Side-chain replacements in a minibinder against toxin CcdB

The target is toxin CcdB from Reyranella.

Target sequence: MQLEVFANPLPRARRAFPYVVVLQSDISVQGSERIITFLAARSQVASVVGRLTPIVEFAGKEFVVLMPWMTSVPVSELRTPVADLRGFRDRIVDAIDWLFLDI

Starting binder sequence: SDNKKYFESFKDIDAYAKRVFDESKKKLEDAGFSSEEADEIFKEVVELFKDMLEKGQSDVGKKEFDQVINMVIYFAKEEQ

Predicted starting complex, target first:
């Protein structure tokens, strides 16, 4: 589940962000929630901030990972993954480290 | 005040929302949403920003609000 892309289960955000990516490790969680964040269409973001907003690609389109906007959702809302972002693991993990370690 | 980069309260969000409602609604209608759908979408965006502020996200403001409206329009046109 970690670094897989899903349809956005949050109704209020779904029209602007049709997709989310799971950030939380599958091993580290005992609860019914998963930490996710939103994927913004890169063409619609006026500027890319860098380490906290890495660029990824799937389905022929570039997205910005909005790391500071992460939130939790019920795991039951995350059904069939639509993409796999494991090829972008290093830049996504770097953004997570930067966000939490403030280095 | 109006010169702040980021929203600091629900009052800031409501003030900006009031200021940009007519323009934003027109953009949404031009993208193919009905008047009623445009009203609902705009309300959902306002509520999204209030949720983010309540969760402690202090680095969101007018620019991010406008970008979210534009992303709604972008994906609506892509589905046409």
């Amino acid at each position: 589940m970690q670094l897989e892309v899903f349809a956005n289960p949050l109704p209020r955000a779904r029209r602007a962000f049709p997709y989310v990516v799971v950030l939380q490790s599958d091993i580290s969680v005992q609860g019914s929630e998963r930490i996710i964040t939103f994927l913004a269409a890169r063409s619609q973001v006026a500027s890319v901030v860098g380490r906290l907003t890495p660029i990824v690609e799937f389905a022929g389109k570039e997205f910005v990972v909005l790391m500071p906007w992460m939130t939790s959702v019920p795991v039951s809302e995350l059904r069939t993954p639509v993409a796999d972002l494991r090829g972008f693991r290093d830049r996504i993990v770097d953004a997570i480290d930067w966000l939490f370690l403030d280095i | 005040s109006d010169n702040k980069k980021y929203f600091e309260s629900f009052k800031d969000i409501d003030a900006y929302a009031k200021r940009v409602f007519d323009e934003s609604k027109k953009k949404l209608e031009d993208a193919g949403f009905s008047s009623e759908e445009a009203d609902e979408i705009f309300k959902e965006v306002v509520e999204l920003f209030k949720d983010m502020l309540e969760k402690g996200q202090s680095d969101v403001g007018k620019k991010e609000f406008d970008q979210v409206i534009n992303m709604v329009i972008y994906f609506a046109k892509e589905e046409q």

All structures and binding effects described here are computed predictions, not measurements.

The first variant makes the replacements E47T, N70L and V72R in the starting binder, the initial working design, and ranks far worse. Beforehand, binder Glu47 lies against target Arg12, binder Asn70 grazes target Gln44, and binder Val72 rests on target Arg15 and Ala16. The variant cannot be placed reliably. A new arginine beside target Arg15 could cause crowding and repulsion, but the three effects cannot be separated.

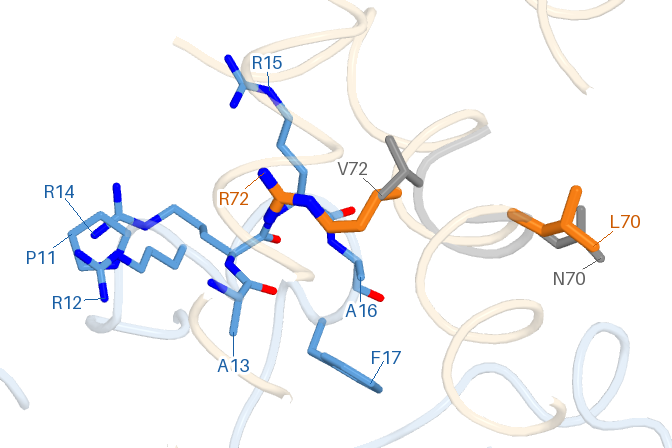
V72R and N70L overlaid on the earlier pose near target Arg15 and Ala16, with old side chains gray, new ones orange and target residues blue. Dashes in these pictures mark polar contacts in a single prediction; a bond that most other predictions lack is treated as absent in the text.

With E44D, L48Y and F49L, all in the binder's second helix, predicted affinity falls. Binder Tyr48 reaches target Ala13, Phe17, Phe38 and Trp69, where leucine made only glancing contact, while binder Asp44 meets target Arg12 and binder Leu49 meets target Trp69. In the binder's loop, however, Gln57 and Val60 leave that tryptophan as Ser58 moves in. The new contacts may come at the expense of existing ones.

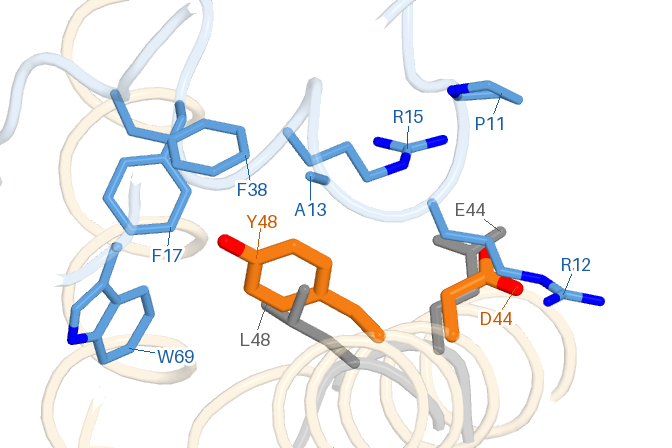
L48Y and E44D, with target Arg12, Ala13, Phe17, Phe38 and Trp69.

The pair M52F and V68A is predicted to be tolerated, ranking about the same, and is not carried forward. Binder Phe52 keeps methionine's contact with target Trp69 and adds target Phe38. Binder Ala68 gives up valine's hold on target Phe17 and Trp69 and only brushes Ala16. A gain in nonpolar packing at one site plausibly offsets a loss at the other.

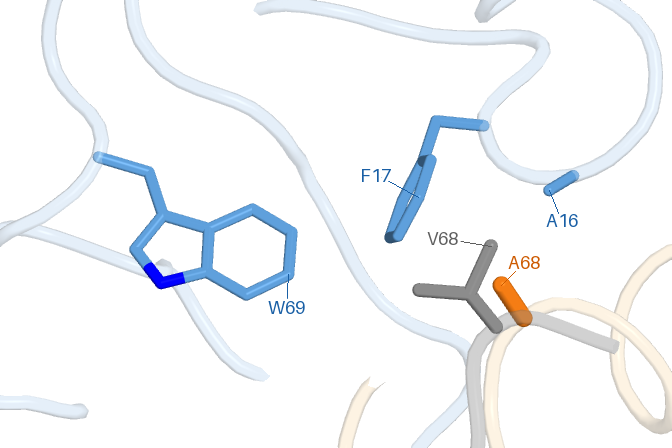
V68A, with target Ala16, Phe17 and Trp69.

A variant carrying I41V, L48Q and K55R is predicted to bind far more weakly. The contacts hardly explain this: binder position 41 still lies against target Arg15, and binder positions 48 and 55 still make only marginal contact. One possibility is that the polar amide of binder Gln48 is poorly suited to the nonpolar surroundings of target Ala13, Phe17 and Trp69.

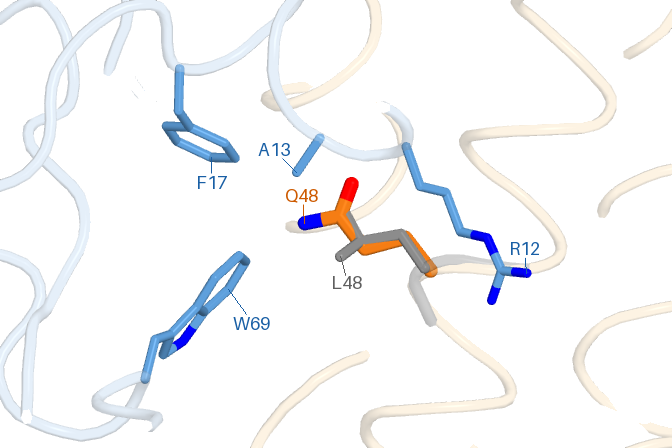
L48Q, with target Arg12, Ala13, Phe17 and Trp69.

Together, V68F and E78Q in the third helix are predicted to be severely damaging. Binder Val68 sits against target Phe17 and Trp69, and binder Glu78 forms a salt bridge with target Lys61. No dependable pose emerges for the variant, but phenylalanine may be too large for the valine's space, and neutral glutamine cannot preserve an ion pair.

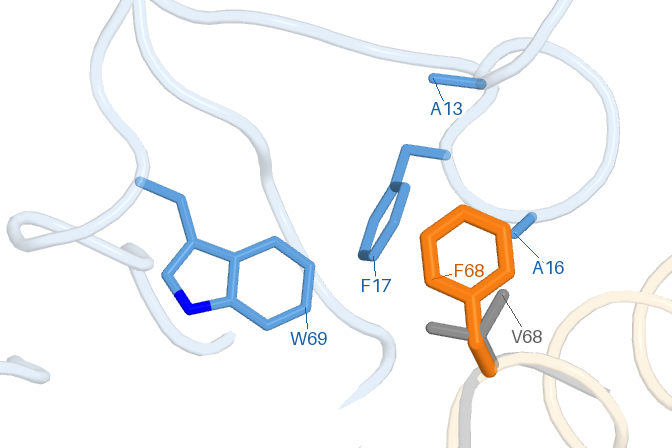
V68F overlaid on the earlier pose, near target Phe17 and Trp69.

The combination of Q57F, D59F and M71L is predicted to bind more tightly and becomes the working design. In the binder's loop, Phe57 covers target Trp69, Met70 and Thr71, where glutamine lay only against the tryptophan. Binder Phe59 meets target Pro68, whereas aspartate had no lasting partner, and binder Ser58 gains a backbone hydrogen bond to target Trp69, although binder Val60 and Val68 lose touch with that residue.

In the third helix, binder Leu71 retains methionine's contacts with target Ala16, Phe17 and Gln44 and trades Ala40 for Ala41. The loop rings probably help by burying more nonpolar surface, but this variant cannot assign the credit.

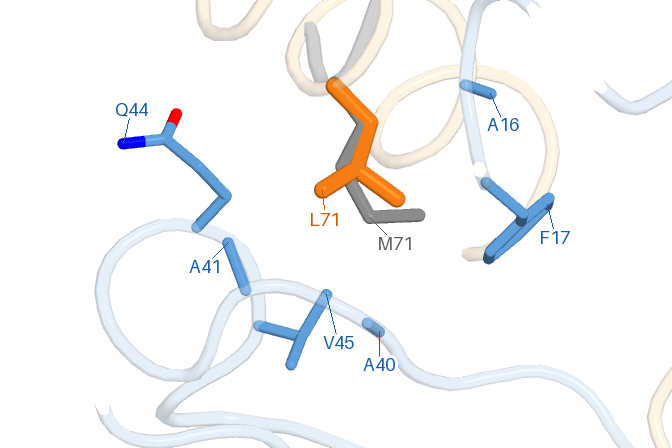
M71L, with target Ala16, Phe17, Ala40, Ala41 and Gln44.

Applying F59I and L71M to this new working design is predicted to diminish binding. Binder Ile59 still touches target Pro68, binder Met71 shifts back from target Ala41 to Ala40, and binder Phe57 loses target Thr71. The result suggests that the ring at 59, the branched leucine at 71, or both fit better than these other nonpolar side chains.

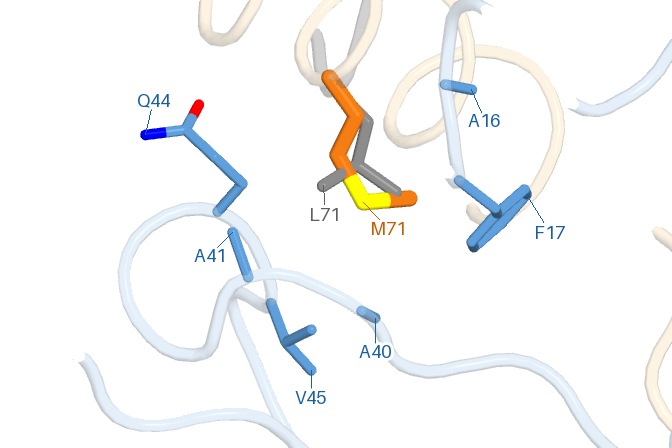
L71M, with target Ala16, Phe17, Ala40, Ala41 and Gln44.

Predicted affinity falls steeply with D51Y, K63I and Q67F. Binder Tyr51 forms hydrogen bonds to target Thr71 and the Ser72 backbone, but forfeits aspartate's salt bridge to target Arg12. Binder position 63 moves from target Ser47 to Leu66 and Trp69, and binder position 67 leaves target Val45. The hydrogen bonds from binder Lys55 to target Thr71 and from binder Ser58 to target Trp69 also disappear. The new contacts apparently do not compensate for the polar pairings they displace.

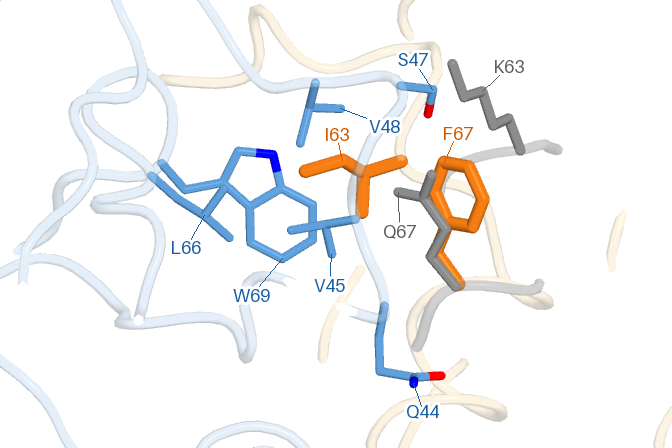
Q67F and K63I, with target Gln44, Val45, Ser47, Leu66 and Trp69.

The variant with E47R and M52I ranks far worse. Both binder positions keep their partners, target Arg12 and Trp69 respectively, but Arg47 now sets one positive charge against another. The binder's loop also rearranges: Phe57 leaves target Trp69 and Thr71, and Ser58 loses its backbone hydrogen bond, while binder Phe49, Val60 and Val68 close on the tryptophan. Repulsion, altered packing around isoleucine, or both could be responsible.

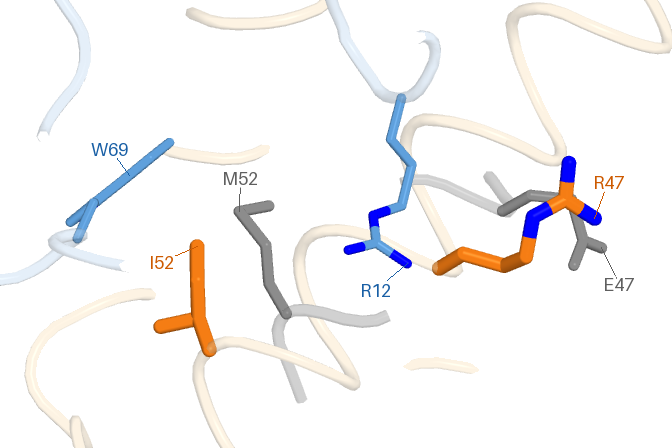
E47R and M52I, with target Arg12 and Trp69.

Combining L48N, M52I and F57L is predicted to diminish binding greatly. In the working design, binder Leu48 touches target Ala13, while binder Met52 and Phe57 both lie against target Trp69. The variant has no trustworthy placement, so it is only an inference that a polar residue at 48 and reshaped side chains at 52 and 57 erode this nonpolar cluster.

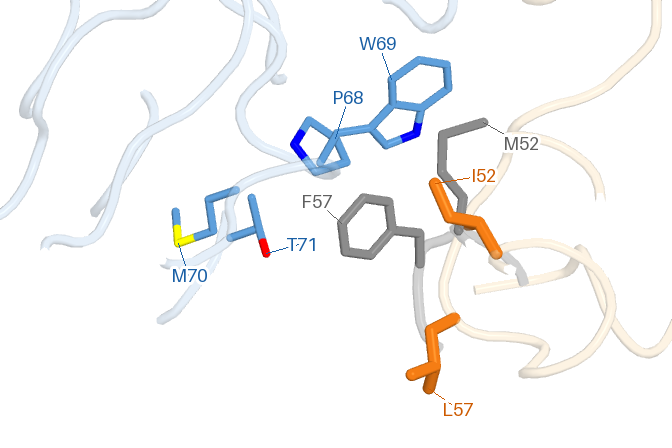
F57L and M52I overlaid on the earlier pose, near target Trp69, Met70 and Thr71.

With E64G and E78D, the binder is predicted to bind much more weakly, and its position on the target becomes uncertain. Binder Glu64 normally lies along target Trp69, and binder Glu78 pairs with target Lys61. Glycine removes the first side chain and tends to destabilize helices, while the shorter aspartate may keep the charge without reaching the lysine.

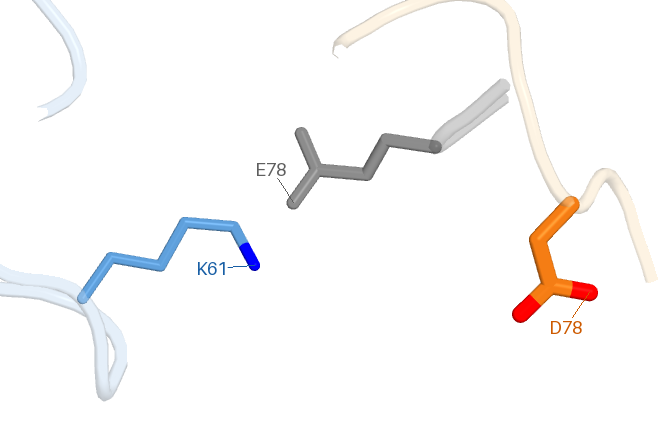
E78D overlaid on the earlier pose, near target Lys61.

A variant bearing K55Q, K63E and L71N ranks worse. Binder Gln55 preserves the hydrogen bond to target Thr71, and binder Glu63 forms one to target Ser47. Binder Asn71 hydrogen-bonds to the backbone of target Ala16 and Ala41 but loses leucine's packing against Phe17 and Gln44, and binder Phe75 slips off target Ala16. Hydrogen bonds in this largely nonpolar patch may not repay the cost of taking an amide out of water.

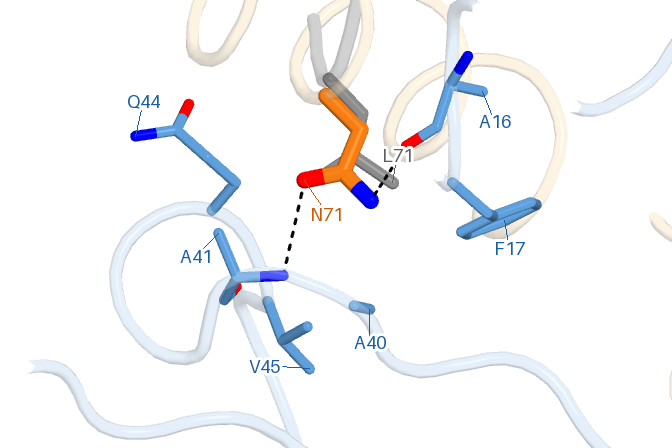
L71N, with target Ala16, Phe17, Ala41 and Gln44.

The replacements K55F and Y74L are predicted to be highly damaging. Phenylalanine cannot supply the hydrogen bond that binder Lys55 gives target Thr71, and leucine lacks the broad ring that binder Tyr74 lays against target Ala41 and Gln44. Either loss could matter, and there is no reliable model of the complex to inspect.

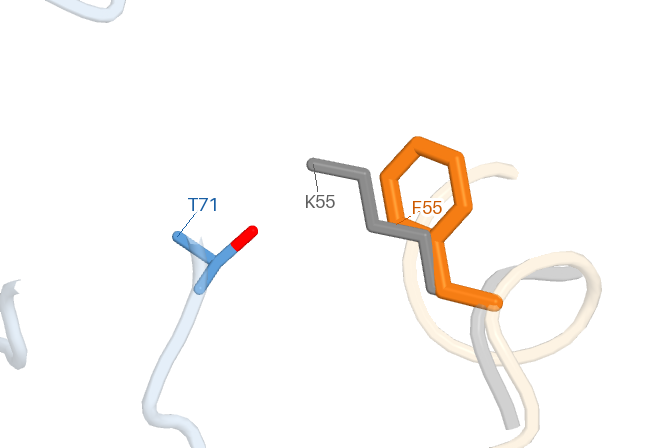
K55F overlaid on the earlier pose, near target Thr71.

When V68L, Y74D and F75V are made together, predicted affinity falls sharply and the binding mode is left unresolved. In the working design, binder Val68 touches target Phe17, binder Tyr74 covers target Ala41 and Gln44, and binder Phe75 spans target Ala16, Pro18 and Ala41. Exchanging the two rings for a small acid and a valine probably leaves this surface poorly covered.

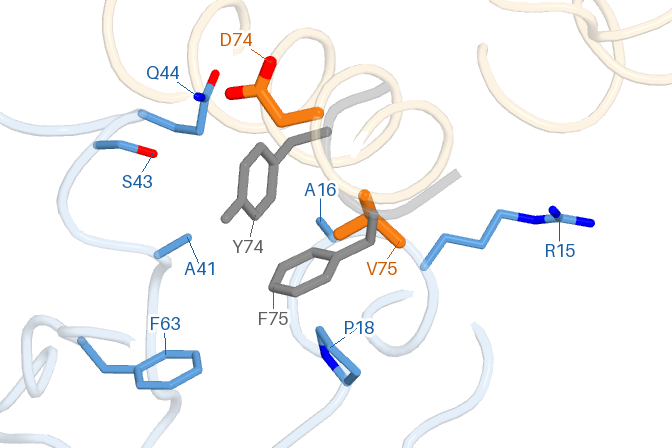
F75V and Y74D overlaid on the earlier pose, near target Ala16, Pro18, Ala41 and Gln44.

The set L48Y, Y74M and F75K also ranks far worse, with no convincing pose. It removes the same two binder rings and offers a charged lysine to the nonpolar target Ala16, Pro18 and Ala41. This is consistent with a need for aromatic cover there, although the larger tyrosine beside target Ala13 may contribute.

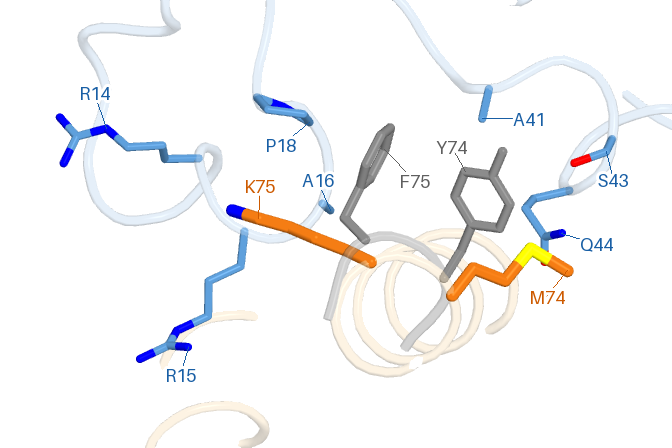
F75K and Y74M overlaid on the earlier pose, near target Ala16, Pro18, Ala41 and Gln44.

Introducing F33I and V72Q is predicted to diminish binding severely. Binder Phe33, in a loop, only skims target Arg15, whereas binder Val72 fits against target Arg15 and Ala16. The new contacts cannot be established. Since both arginine and glutamine at 72 accompany large losses, that site may prefer a compact nonpolar side chain, though neither replacement is tested alone.

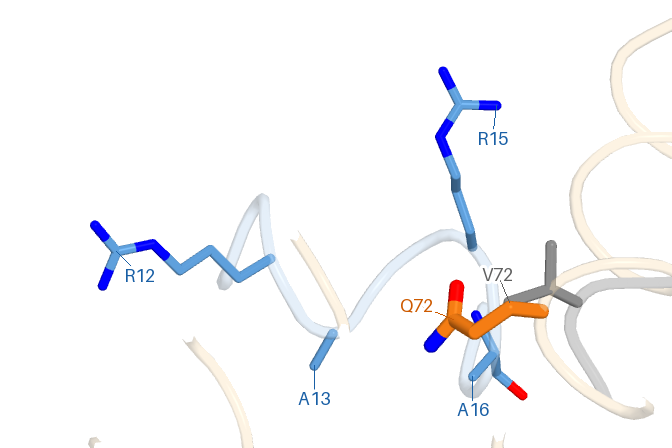
V72Q overlaid on the earlier pose, near target Arg15 and Ala16.

The variant with F33K and L71F is predicted to bind far more weakly and again lacks a well-defined pose. Binder Leu71 nestles among target Ala16, Phe17, Ala41 and Gln44, where a rigid ring may not fit. Binder Phe33 has so little target contact that any cost of replacing it may arise within the binder's own fold.

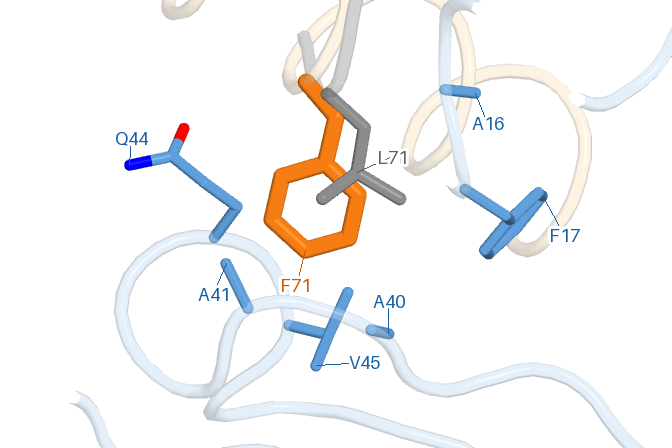
L71F overlaid on the earlier pose, near target Ala16, Phe17, Ala41 and Gln44.

The pair M52F and K63E is predicted to be advantageous, and both replacements enter the working design. Binder Phe52 again adds target Phe38 to methionine's contact with Trp69, and binder Val60 returns to that tryptophan. Binder Glu63 has no persistent partner, whereas lysine touched target Ser47. The enlarged aromatic cluster is the more visible explanation and fits the idea that V68A earlier masked a gain, but the charge reversal may also matter.

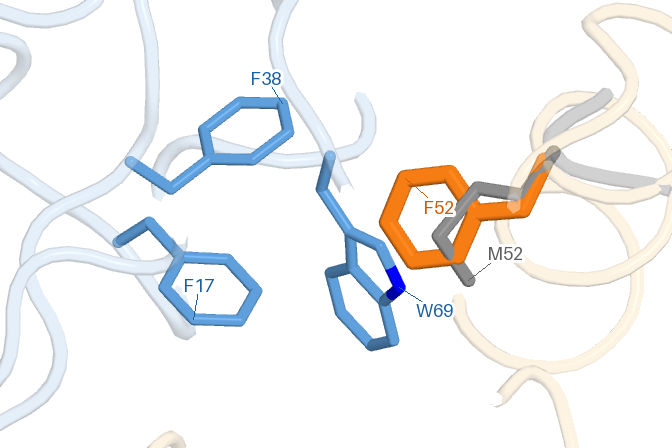
M52F, with target Phe17, Phe38 and Trp69.

This variant is the best design overall. It carries M52F, Q57F, D59F, K63E and M71L and is predicted to bind more tightly than the starting binder, with a confidently modelled interface.

Final binder sequence: SDNKKYFESFKDIDAYAKRVFDESKKKLEDAGFSSEEADEIFKEVVELFKDFLEKGFSFVGKEEFDQVINLVIYFAKEEQ

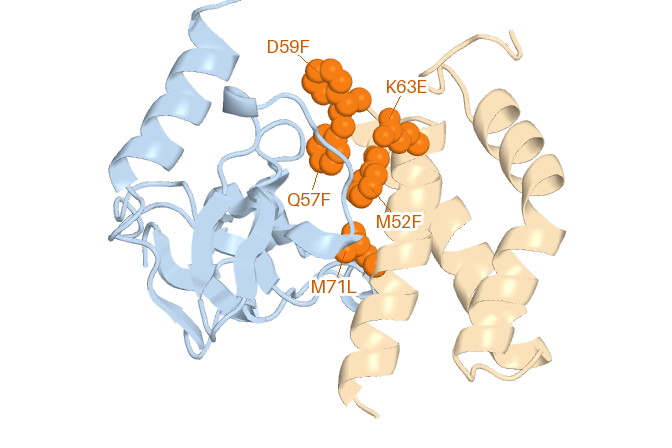
The whole final complex, with the target pale blue, the binder pale orange and side chains that differ from the start as orange spheres.

The predictions favor a binder that covers two neighboring, largely nonpolar areas of CcdB. Around target Trp69, they favor aromatic rings at binder positions 52, 57 and 59, which extend to target Phe38, Met70 and Pro68 respectively, along with the backbone hydrogen bond from binder Ser58. Over target Ala13, Ala16, Phe17, Pro18 and Ala41, they favor aliphatic side chains of moderate size, namely binder Leu48, Val68, Leu71 and Val72, flanked by the rings of Tyr74 and Phe75.

Around these areas, the favored design answers the target's positive charges with acids: binder Glu44 pairs with target Arg15, binder Asp51 with target Arg12, and binder Glu78 with target Lys61. Binder Glu47 also lies against that Arg12, and binder Lys55 donates a hydrogen bond to target Thr71.

Because the replacements come in groups, lessons about single positions remain inferences. With that caution, the predictions argue against positive charges facing the target's arginines, polar side chains at binder positions 48, 71 and 72, rings at 48, 68 and 71, and loss of the salt bridges or of the rings at 74 and 75. They favor added nonpolar contact where it leaves the existing charge pairs and the loop's hold on target Trp69 intact.